Client: How does a small binder grip a site that mixes greasy side chains with many arginines? My target is an ECF-subfamily RNA polymerase sigma-70 factor from Actinoplanes.

Target: MTSEEHFRRLHDAAYTDLMRFVRRRVPDDEVDDIVSTVFMIAWRRLGELPGDAVPWLFGVARNVMAAQSRTRNRHAVVDVRMVSDDRAPGVVARIDLVRAWWTLSAADHEVLALVAFDGLTDTQAATVLGCRPTTYRMRLSRARRRLRDAMSQPAPRPAPSWSPA

Starting minibinder: MRERVERVFDELWDEHVEGFFREHPNLDESAENLMAVVVYLALAERTEELLAEASPEDREFVEREARKFSERYRDFRRRRHR

In silico complex, binder last:
């Protein structure tokens, strides 16, 4: 199997997952450039790909997104989006979850989303973050505790400050 | 103890996974992602409660059943999007 055939199979297998991962973290007009950059890096480093390439690709994407975010604004932070859908009544009944989510940091959002949104195992998520699985599990446990605590207390939520008075 | 552990995770599945999708068959991916946060939070909470009550010899069983739940849930979600 040639390197070109190997890369094409990787691209076909991972493209949709990578695109969804990136779309949750950057504006829509940046998605294609980031995905293309990630696959360009993967081609250049094709001999270094692990057998489970998806978490490796997500880790590369994370670094690319962080670098591009800093180019726009030195203090910008990549954050995972959570979208409420009014057409899903069970989701609406979880209003305490949505409020609690917005009290958490971007770092907490990231560790929660790798499992819940991106469907990764703890080991795969640790690969994405470049940390040991025990470190990831500790961060995940803390993020879950903060979310649970926020859901059980009605934390004050600021009124939208942009609304005309 | 083991029967209680199995019952706890069966009830979690019936209520938060199977029952939820029966009541909301038209969820899009974004709504499913939000619900996954709820499922994993509930799983962690139930696992912590069981571990607090478990003897040392039963802790492995509780952890194994929690991992099986997580694997089952990931497989369930993957099948919905294929």
């Amino acid at each position: 199997m040639t390197s070109e055939e190997h890369f094409r199979r990787l691209h076909d297998a991972a493209y949709t997952d990578l695109m969804r991962f990136v779309r949750r973290r950057v504006p829509d007009d940046e998605v294609d450039d980031i995905v293309s950059t990630v696959f360009m890096i993967a081609w250049r480093r094709l001999g270094e790909l692990p057998g489970d390439a998806v978490p490796w690709l997500f880790g590369v994407a994370r670094n690319v997104m962080a670098a591009q975010s800093r180019t726009r604004n030195r203090h910008a932070v990549v954050d995972v989006r959570m979208v409420s859908d009014d057409r899903a009544p069970g989701v609406v009944a979880r209003i305490d979850l949505v409020r609690a989510w917005w009290t958490l940091s971007a770092a907490d959002h990231e560790v929660l989303a790798l499992v819940a949104f991106d469907g990764l195992t703890d080991t795969q998520a640790a690969t994405v973050l470049g940390c040991r699985p025990t470190t990831y599990r500790m961060r995940l446990s803390r993020a879950r505790r903060r979310l649970r605590d926020a859901m059980s207390q009605p934390a004050p939520r600021p009124a939208p400050s942009w609304s005309p008075a | 103890m083991r029967e209680r552990v199995e019952r706890v995770f069966d009830e979690l599945w019936d209520e938060h996974v199977e029952g939820f999708f029966r009541e909301h068959p038209n969820l899009d991916e974004s709504a499913e992602n939000l619900m996954a946060v709820v499922v994993y939070l509930a799983l962690a909470e139930r696992t912590e409660e069981l571990l607090a009550e478990a003897s040392p010899e039963d802790r492995e069983f509780v952890e194994r059943e929690a991992r099986k739940f997580s694997e089952r849930y990931r497989d369930f979600r993957r099948r919905r999007h294929r």

Consultant: It has to cover nonpolar surface while accommodating the surrounding positive charge. At the start, binder helix 2 lays L34, A36, V37, V38, Y40 and L41 against the target, and E29 and E48 pair with arginines. All structures here are computed rather than measured, and each edit's effect is inferred from how the predicted interface scores.

Client: What does F20L+R78P do?

Consultant: Predicted affinity falls sharply. Binder position 20, in helix 1, has no lasting target contact with either side chain, and R78 gives up only a light touch on the target's G119. These contacts explain little, though proline may disrupt helix 3.

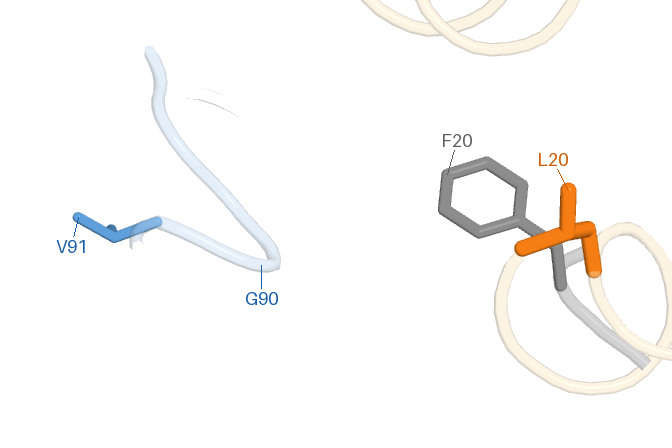
F20L near target G90 and V91, with the old side chain gray, the new one orange and target residues blue. These views use one predicted model apiece and draw its polar contacts as dashes; a bond that most other predictions lack is treated as absent in the text.

Client: And F20Y+Y40K?

Consultant: That mutant ranks far lower, with no reliable placement on the target. Binder Y40 rests against the target's V115 and A116. Lysine plausibly replaces that ring poorly and brings positive charge to an arginine-rich site, but the edits are not separated.

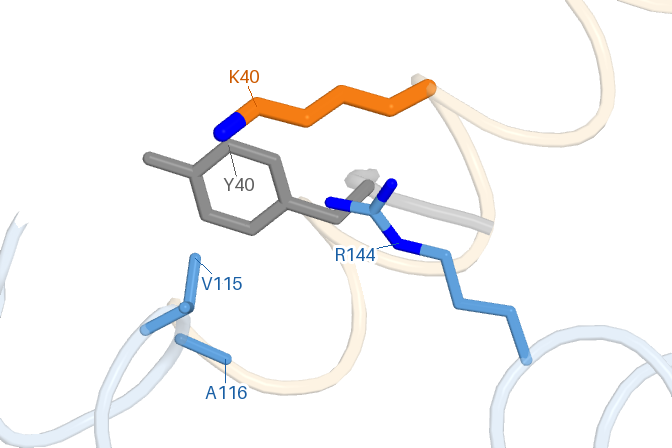
Y40K with target V115, A116 and R144.

Client: What about A36V+L41N, both in helix 2?

Consultant: The pair is predicted to be very harmful, and the docking becomes uncertain. Binder A36 originally meets the target's A116, while L41 lies along R144, L147 and R148. Valine may crowd the first spot, and polar asparagine may cover the second poorly.

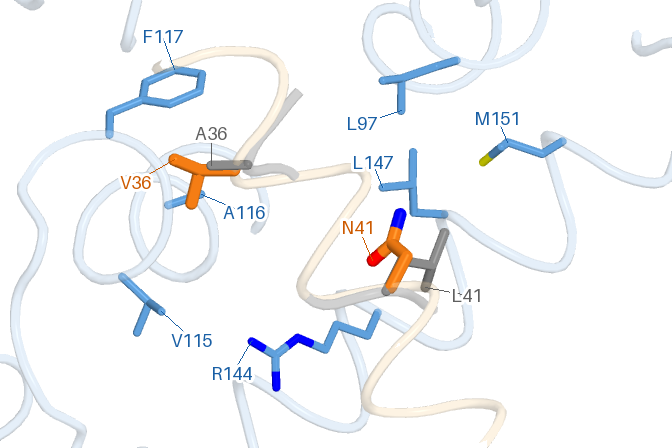
L41N+A36V laid onto the earlier pose, with target L97, A116, R144 and L147.

Client: How does M35E+V37Y fare?

Consultant: It is far inferior by the score, and no dependable complex emerges. Binder M35 only grazes the target's R94, whereas V37 sits against F117. Tyrosine might be too large or too polar there, though the glutamate could also contribute.

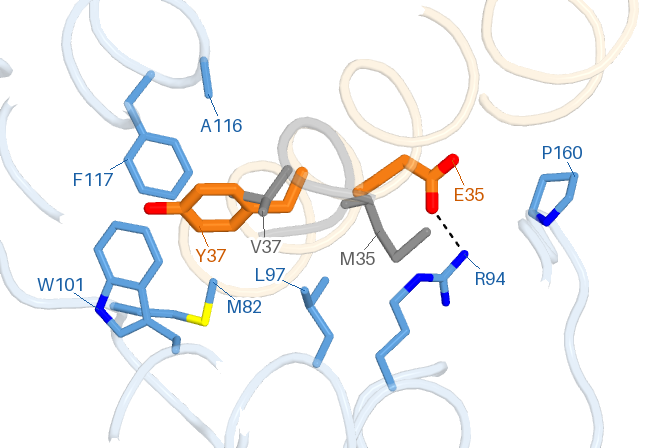
V37Y+M35E with target R94, L97, W101 and F117.

Client: Suppose the edits stay hydrophobic, with M35I+A36L?

Consultant: Predicted affinity drops steeply, leaving the binder's position unresolved. Both mutants that enlarge A36 do badly, which suggests little room beside the target's A116. Each carries a second edit, so that remains an inference.

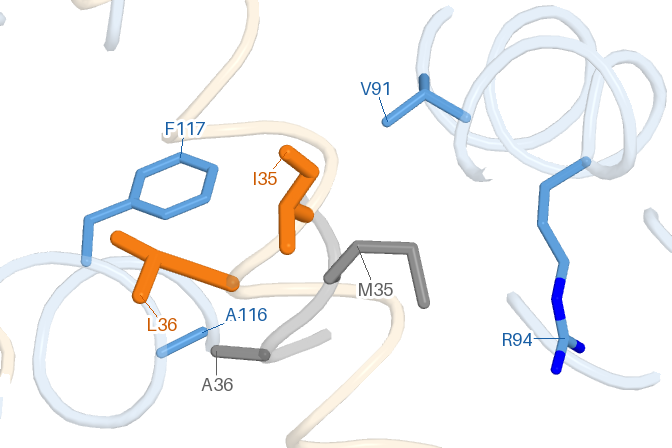
A36L+M35I with target V91, R94, A116 and F117.

Client: What happens with Y40P+R74F?

Consultant: It ranks much lower, again without a trustworthy arrangement. Proline removes the ring that covers target V115 and A116, and probably distorts helix 2. Binder R74, in helix 3, only skims target G119, L120 and T121 beforehand.

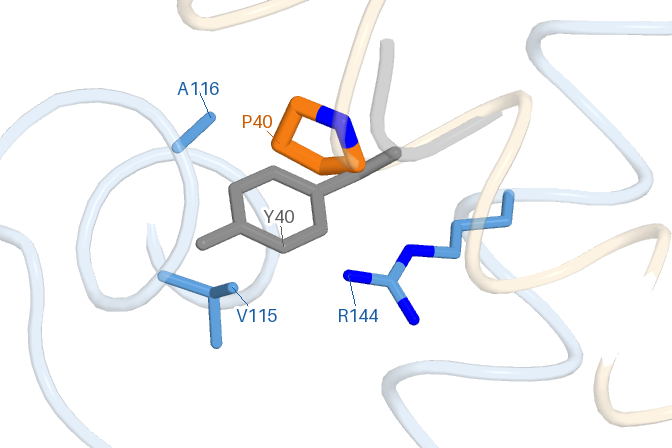
Y40P with target V115, A116 and R144.

Client: And D28Q+E29R, where the loop enters helix 2?

Consultant: These are predicted to be strongly harmful. Binder Q28 escapes the like-charge encounter of D28 with target D85 and hydrogen bonds to the backbone of S84. However, E29's salt bridges to target R20 and R24 give way to an arginine close to R20, and binder L41 loses target R148. The charge reversal is the likelier culprit.

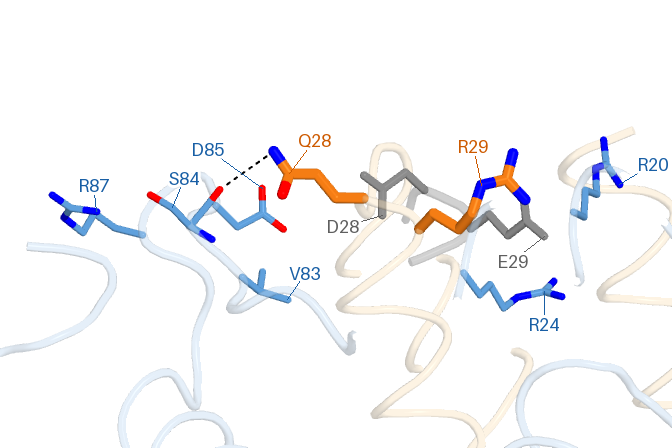
D28Q+E29R with target R20, R24, S84 and D85.

Client: What do you make of E45F+R77Q?

Consultant: The mutant is much inferior by the score. Binder F45 leans on target R148, which E45 only brushes, but Q77 loses R77's hydrogen bond to the target's A116 backbone. The binder also shifts, gaining contacts with target F117, W101 and R144 while losing others, including E29's salt bridge to R24. The gains apparently do not cover the losses.

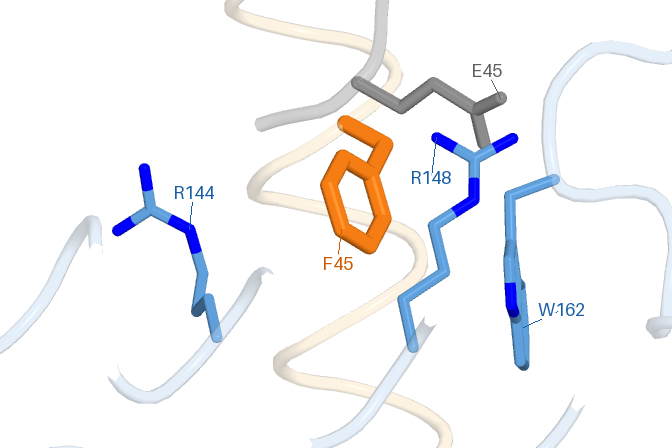
E45F with target R144, R148 and W162.

Client: Where does H24P+A31R land?

Consultant: It ranks lower. In the binder's loop, proline loses H24's faint contact with target G90. Binder R31 now meets G90, where A31 only grazes A88 and V91. Binder S30 gains a hydrogen bond to the target's S84 backbone, and L41 leaves R148. No single cause stands out.

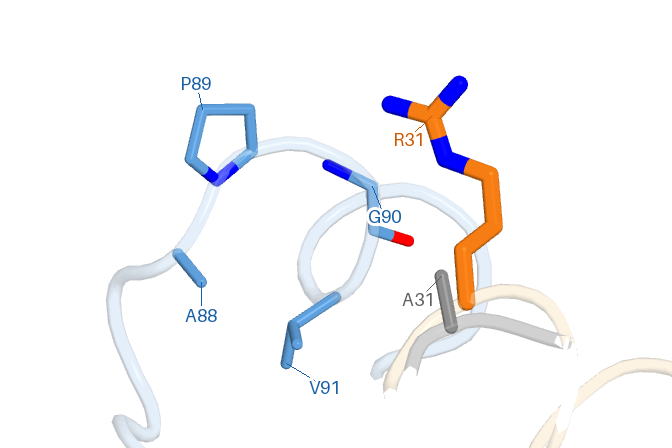
A31R with target A88, P89, G90 and V91.

Client: What about H16L+L41Y?

Consultant: Predicted affinity falls a long way, and the binding mode becomes unclear. Binder H16, in helix 1, has no consistent target contact to lose, so suspicion falls on L41Y. With asparagine also faring badly, the spot by target L147 may need leucine's shape and nonpolar character.

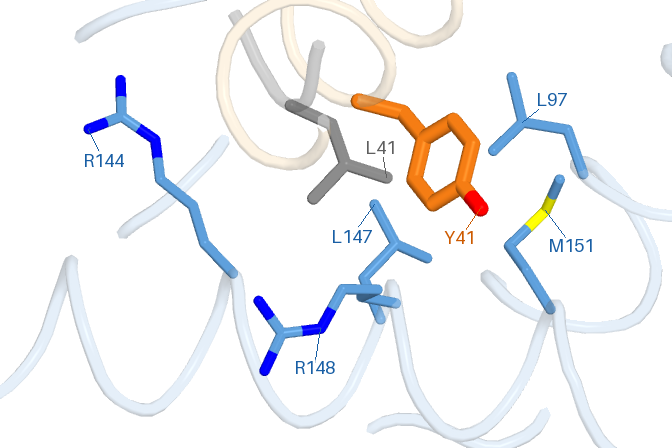
L41Y with target L97, R144, L147 and R148.

Client: And M35Q+V37L?

Consultant: This mutant ranks higher and replaces the starting design as the current lead. Binder position 37 trades target F117 for L97, W101 and L147, while Q35 loses methionine's glancing contact with R94. The binder shifts, and Y40 gains target L140 and R144, hydrogen bonding to the latter. Binder A36 leaves target A116, and L41 leaves R148. Leucine's longer reach into a hydrophobic cluster plausibly drives the gain, though it is not isolated.

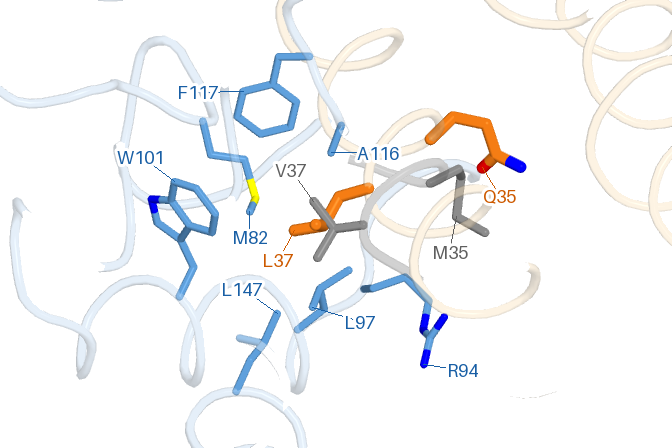
V37L+M35Q with target R94, L97, W101, F117 and L147.

Client: What does E29T+S30R do to that lead?

Consultant: It is predicted to be harmful. Threonine gives up binder E29's salt bridges to target R20, R23 and R24. Binder S30 touches target V83 and hydrogen bonds to S84, whereas R30 sits near the like-charged target R81. Binder H81 also switches from its side chain to its backbone in bonding to target R20. Both edits make the binder more positive beside arginines, which probably explains the decline.

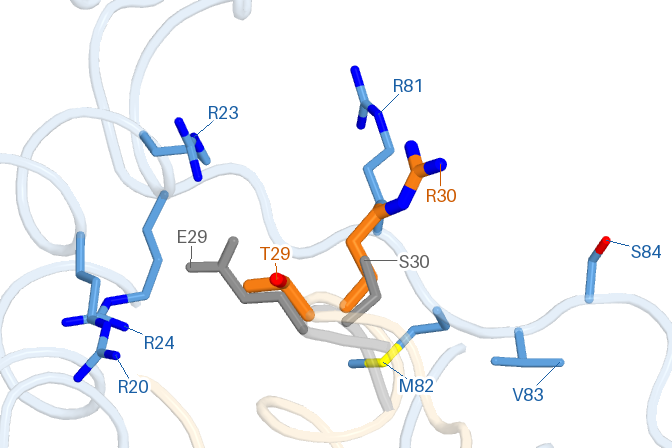
S30R+E29T with target R20, R23, R24, R81 and S84.

Client: How about S30P+N33D?

Consultant: Predicted affinity rises, so this becomes the current lead, with M35Q+V37L retained. Binder D33 keeps asparagine's contact with target F117 and adds packing and a salt bridge with R24. P30 drops serine's hydrogen bonds and only brushes target R81 and V83, but proline often suits a helix's first turn. Binder D28 gains a salt bridge to target R87, while E29 loses its bridge to R20. Added negative charge is a plausible reason, though proline may share the credit.

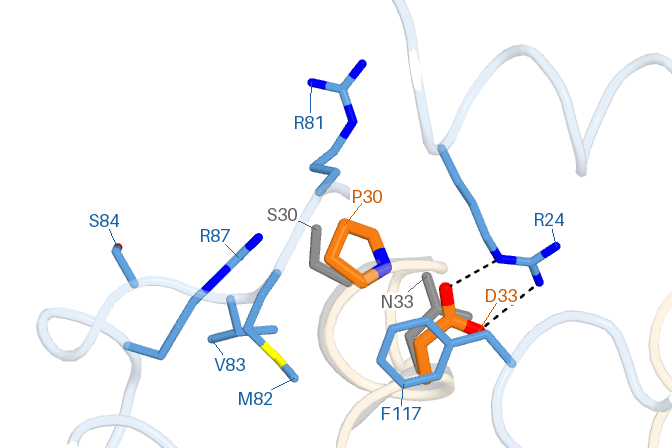
N33D+S30P with target R24, R81, V83 and F117.

Client: And F20Y+V62I?

Consultant: The pair is predicted to be harmless but no help, so the current lead stays. Binder Y20 rests on target R94, where F20 only grazes G90, and E29 regains target R20. Position 62, in helix 3, stays out of contact. Tyrosine's tolerance here points toward Y40K in the earlier F20Y+Y40K mutant, although the background differs.

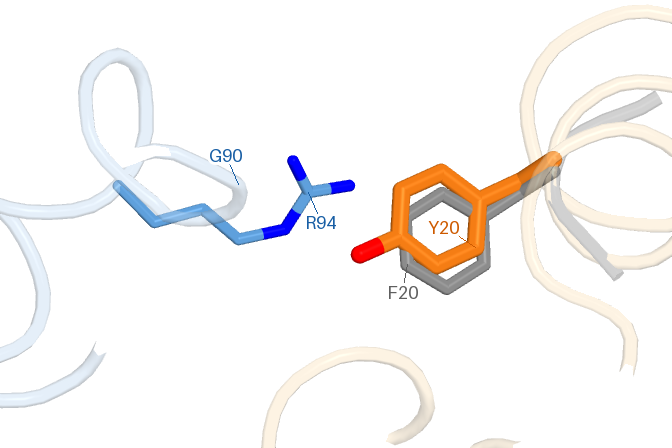
F20Y with target G90 and R94.

Client: What about E6L+F20Y?

Consultant: It ranks about level and is not carried forward. Binder position 6, in helix 1, makes no regular target contact before or after. Y20 again meets target R94 and E29 regains R20, while D28 loses R87. These peripheral exchanges seem to matter little overall.

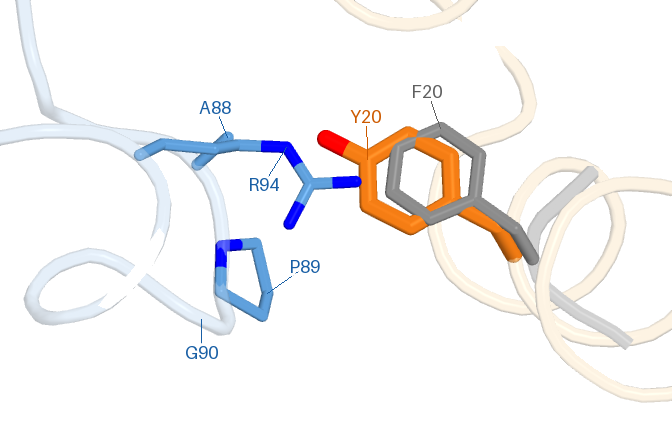
F20Y with target A88, P89, G90 and R94.

Client: And L37F+R74S?

Consultant: That mutant is far inferior by the score. Binder F37 keeps leucine's partners and adds target M82, L112, A116 and F117, yet Y40 loses L140 and its hydrogen bond to R144. Serine removes binder R74's hydrogen bond to the target's G119 backbone. E29 swaps target R24 for R20, and P30 settles against V83. The ring may disturb neighboring packing, or the lost arginine may be responsible. Either way, extra contacts do not guarantee a better prediction.

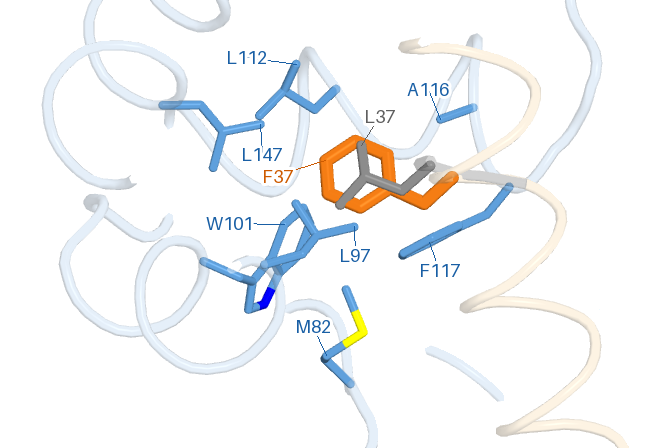
L37F with target M82, L97, W101, F117 and L147.

Client: Which design is best overall?

Consultant: The one carrying S30P+N33D+M35Q+V37L. It ranks far above the start, with a confidently predicted interface.

Final design: MRERVERVFDELWDEHVEGFFREHPNLDEPAEDLQALVVYLALAERTEELLAEASPEDREFVEREARKFSERYRDFRRRRHR

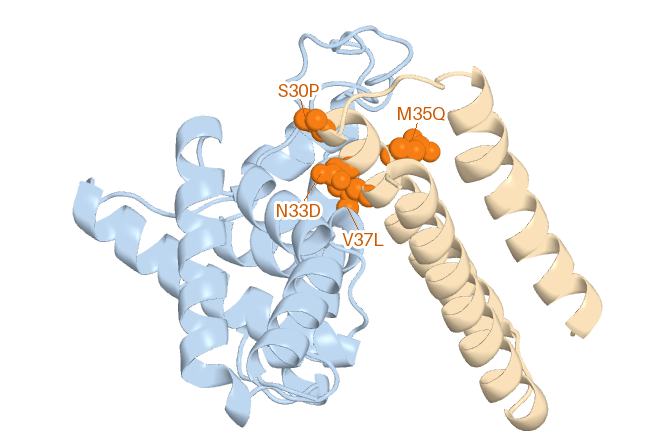
The final complex, with the target pale blue, the binder pale orange and side chains that differ from the start as orange spheres.

Client: So what does this target want from a binder?

Consultant: The predictions favor a nonpolar face on binder helix 2. L34 covers target M82, V83, L97 and V98, L37 reaches L97, W101 and L147, and L41 meets L97, R144 and L147. Y40 supplies a ring against target V115, A116 and L140, plus a hydrogen bond to R144.

They also favor acidic side chains at the start of that helix, with binder E29 and D33 facing target R23 and R24. In helix 3, R74 and R77 hydrogen bond to the target backbone at G119 and F117, and R78 pairs with target D17, so positive charge has a place where it finds a partner.

Since every mutant has two edits, the cautions are provisional. The predictions argue against arginine at binder positions 29 and 30, enlarging A36, aromatic rings at 37 or 41, a small polar residue at 41, replacing Y40, proline within the body of a helix, and removing the arginines of helix 3.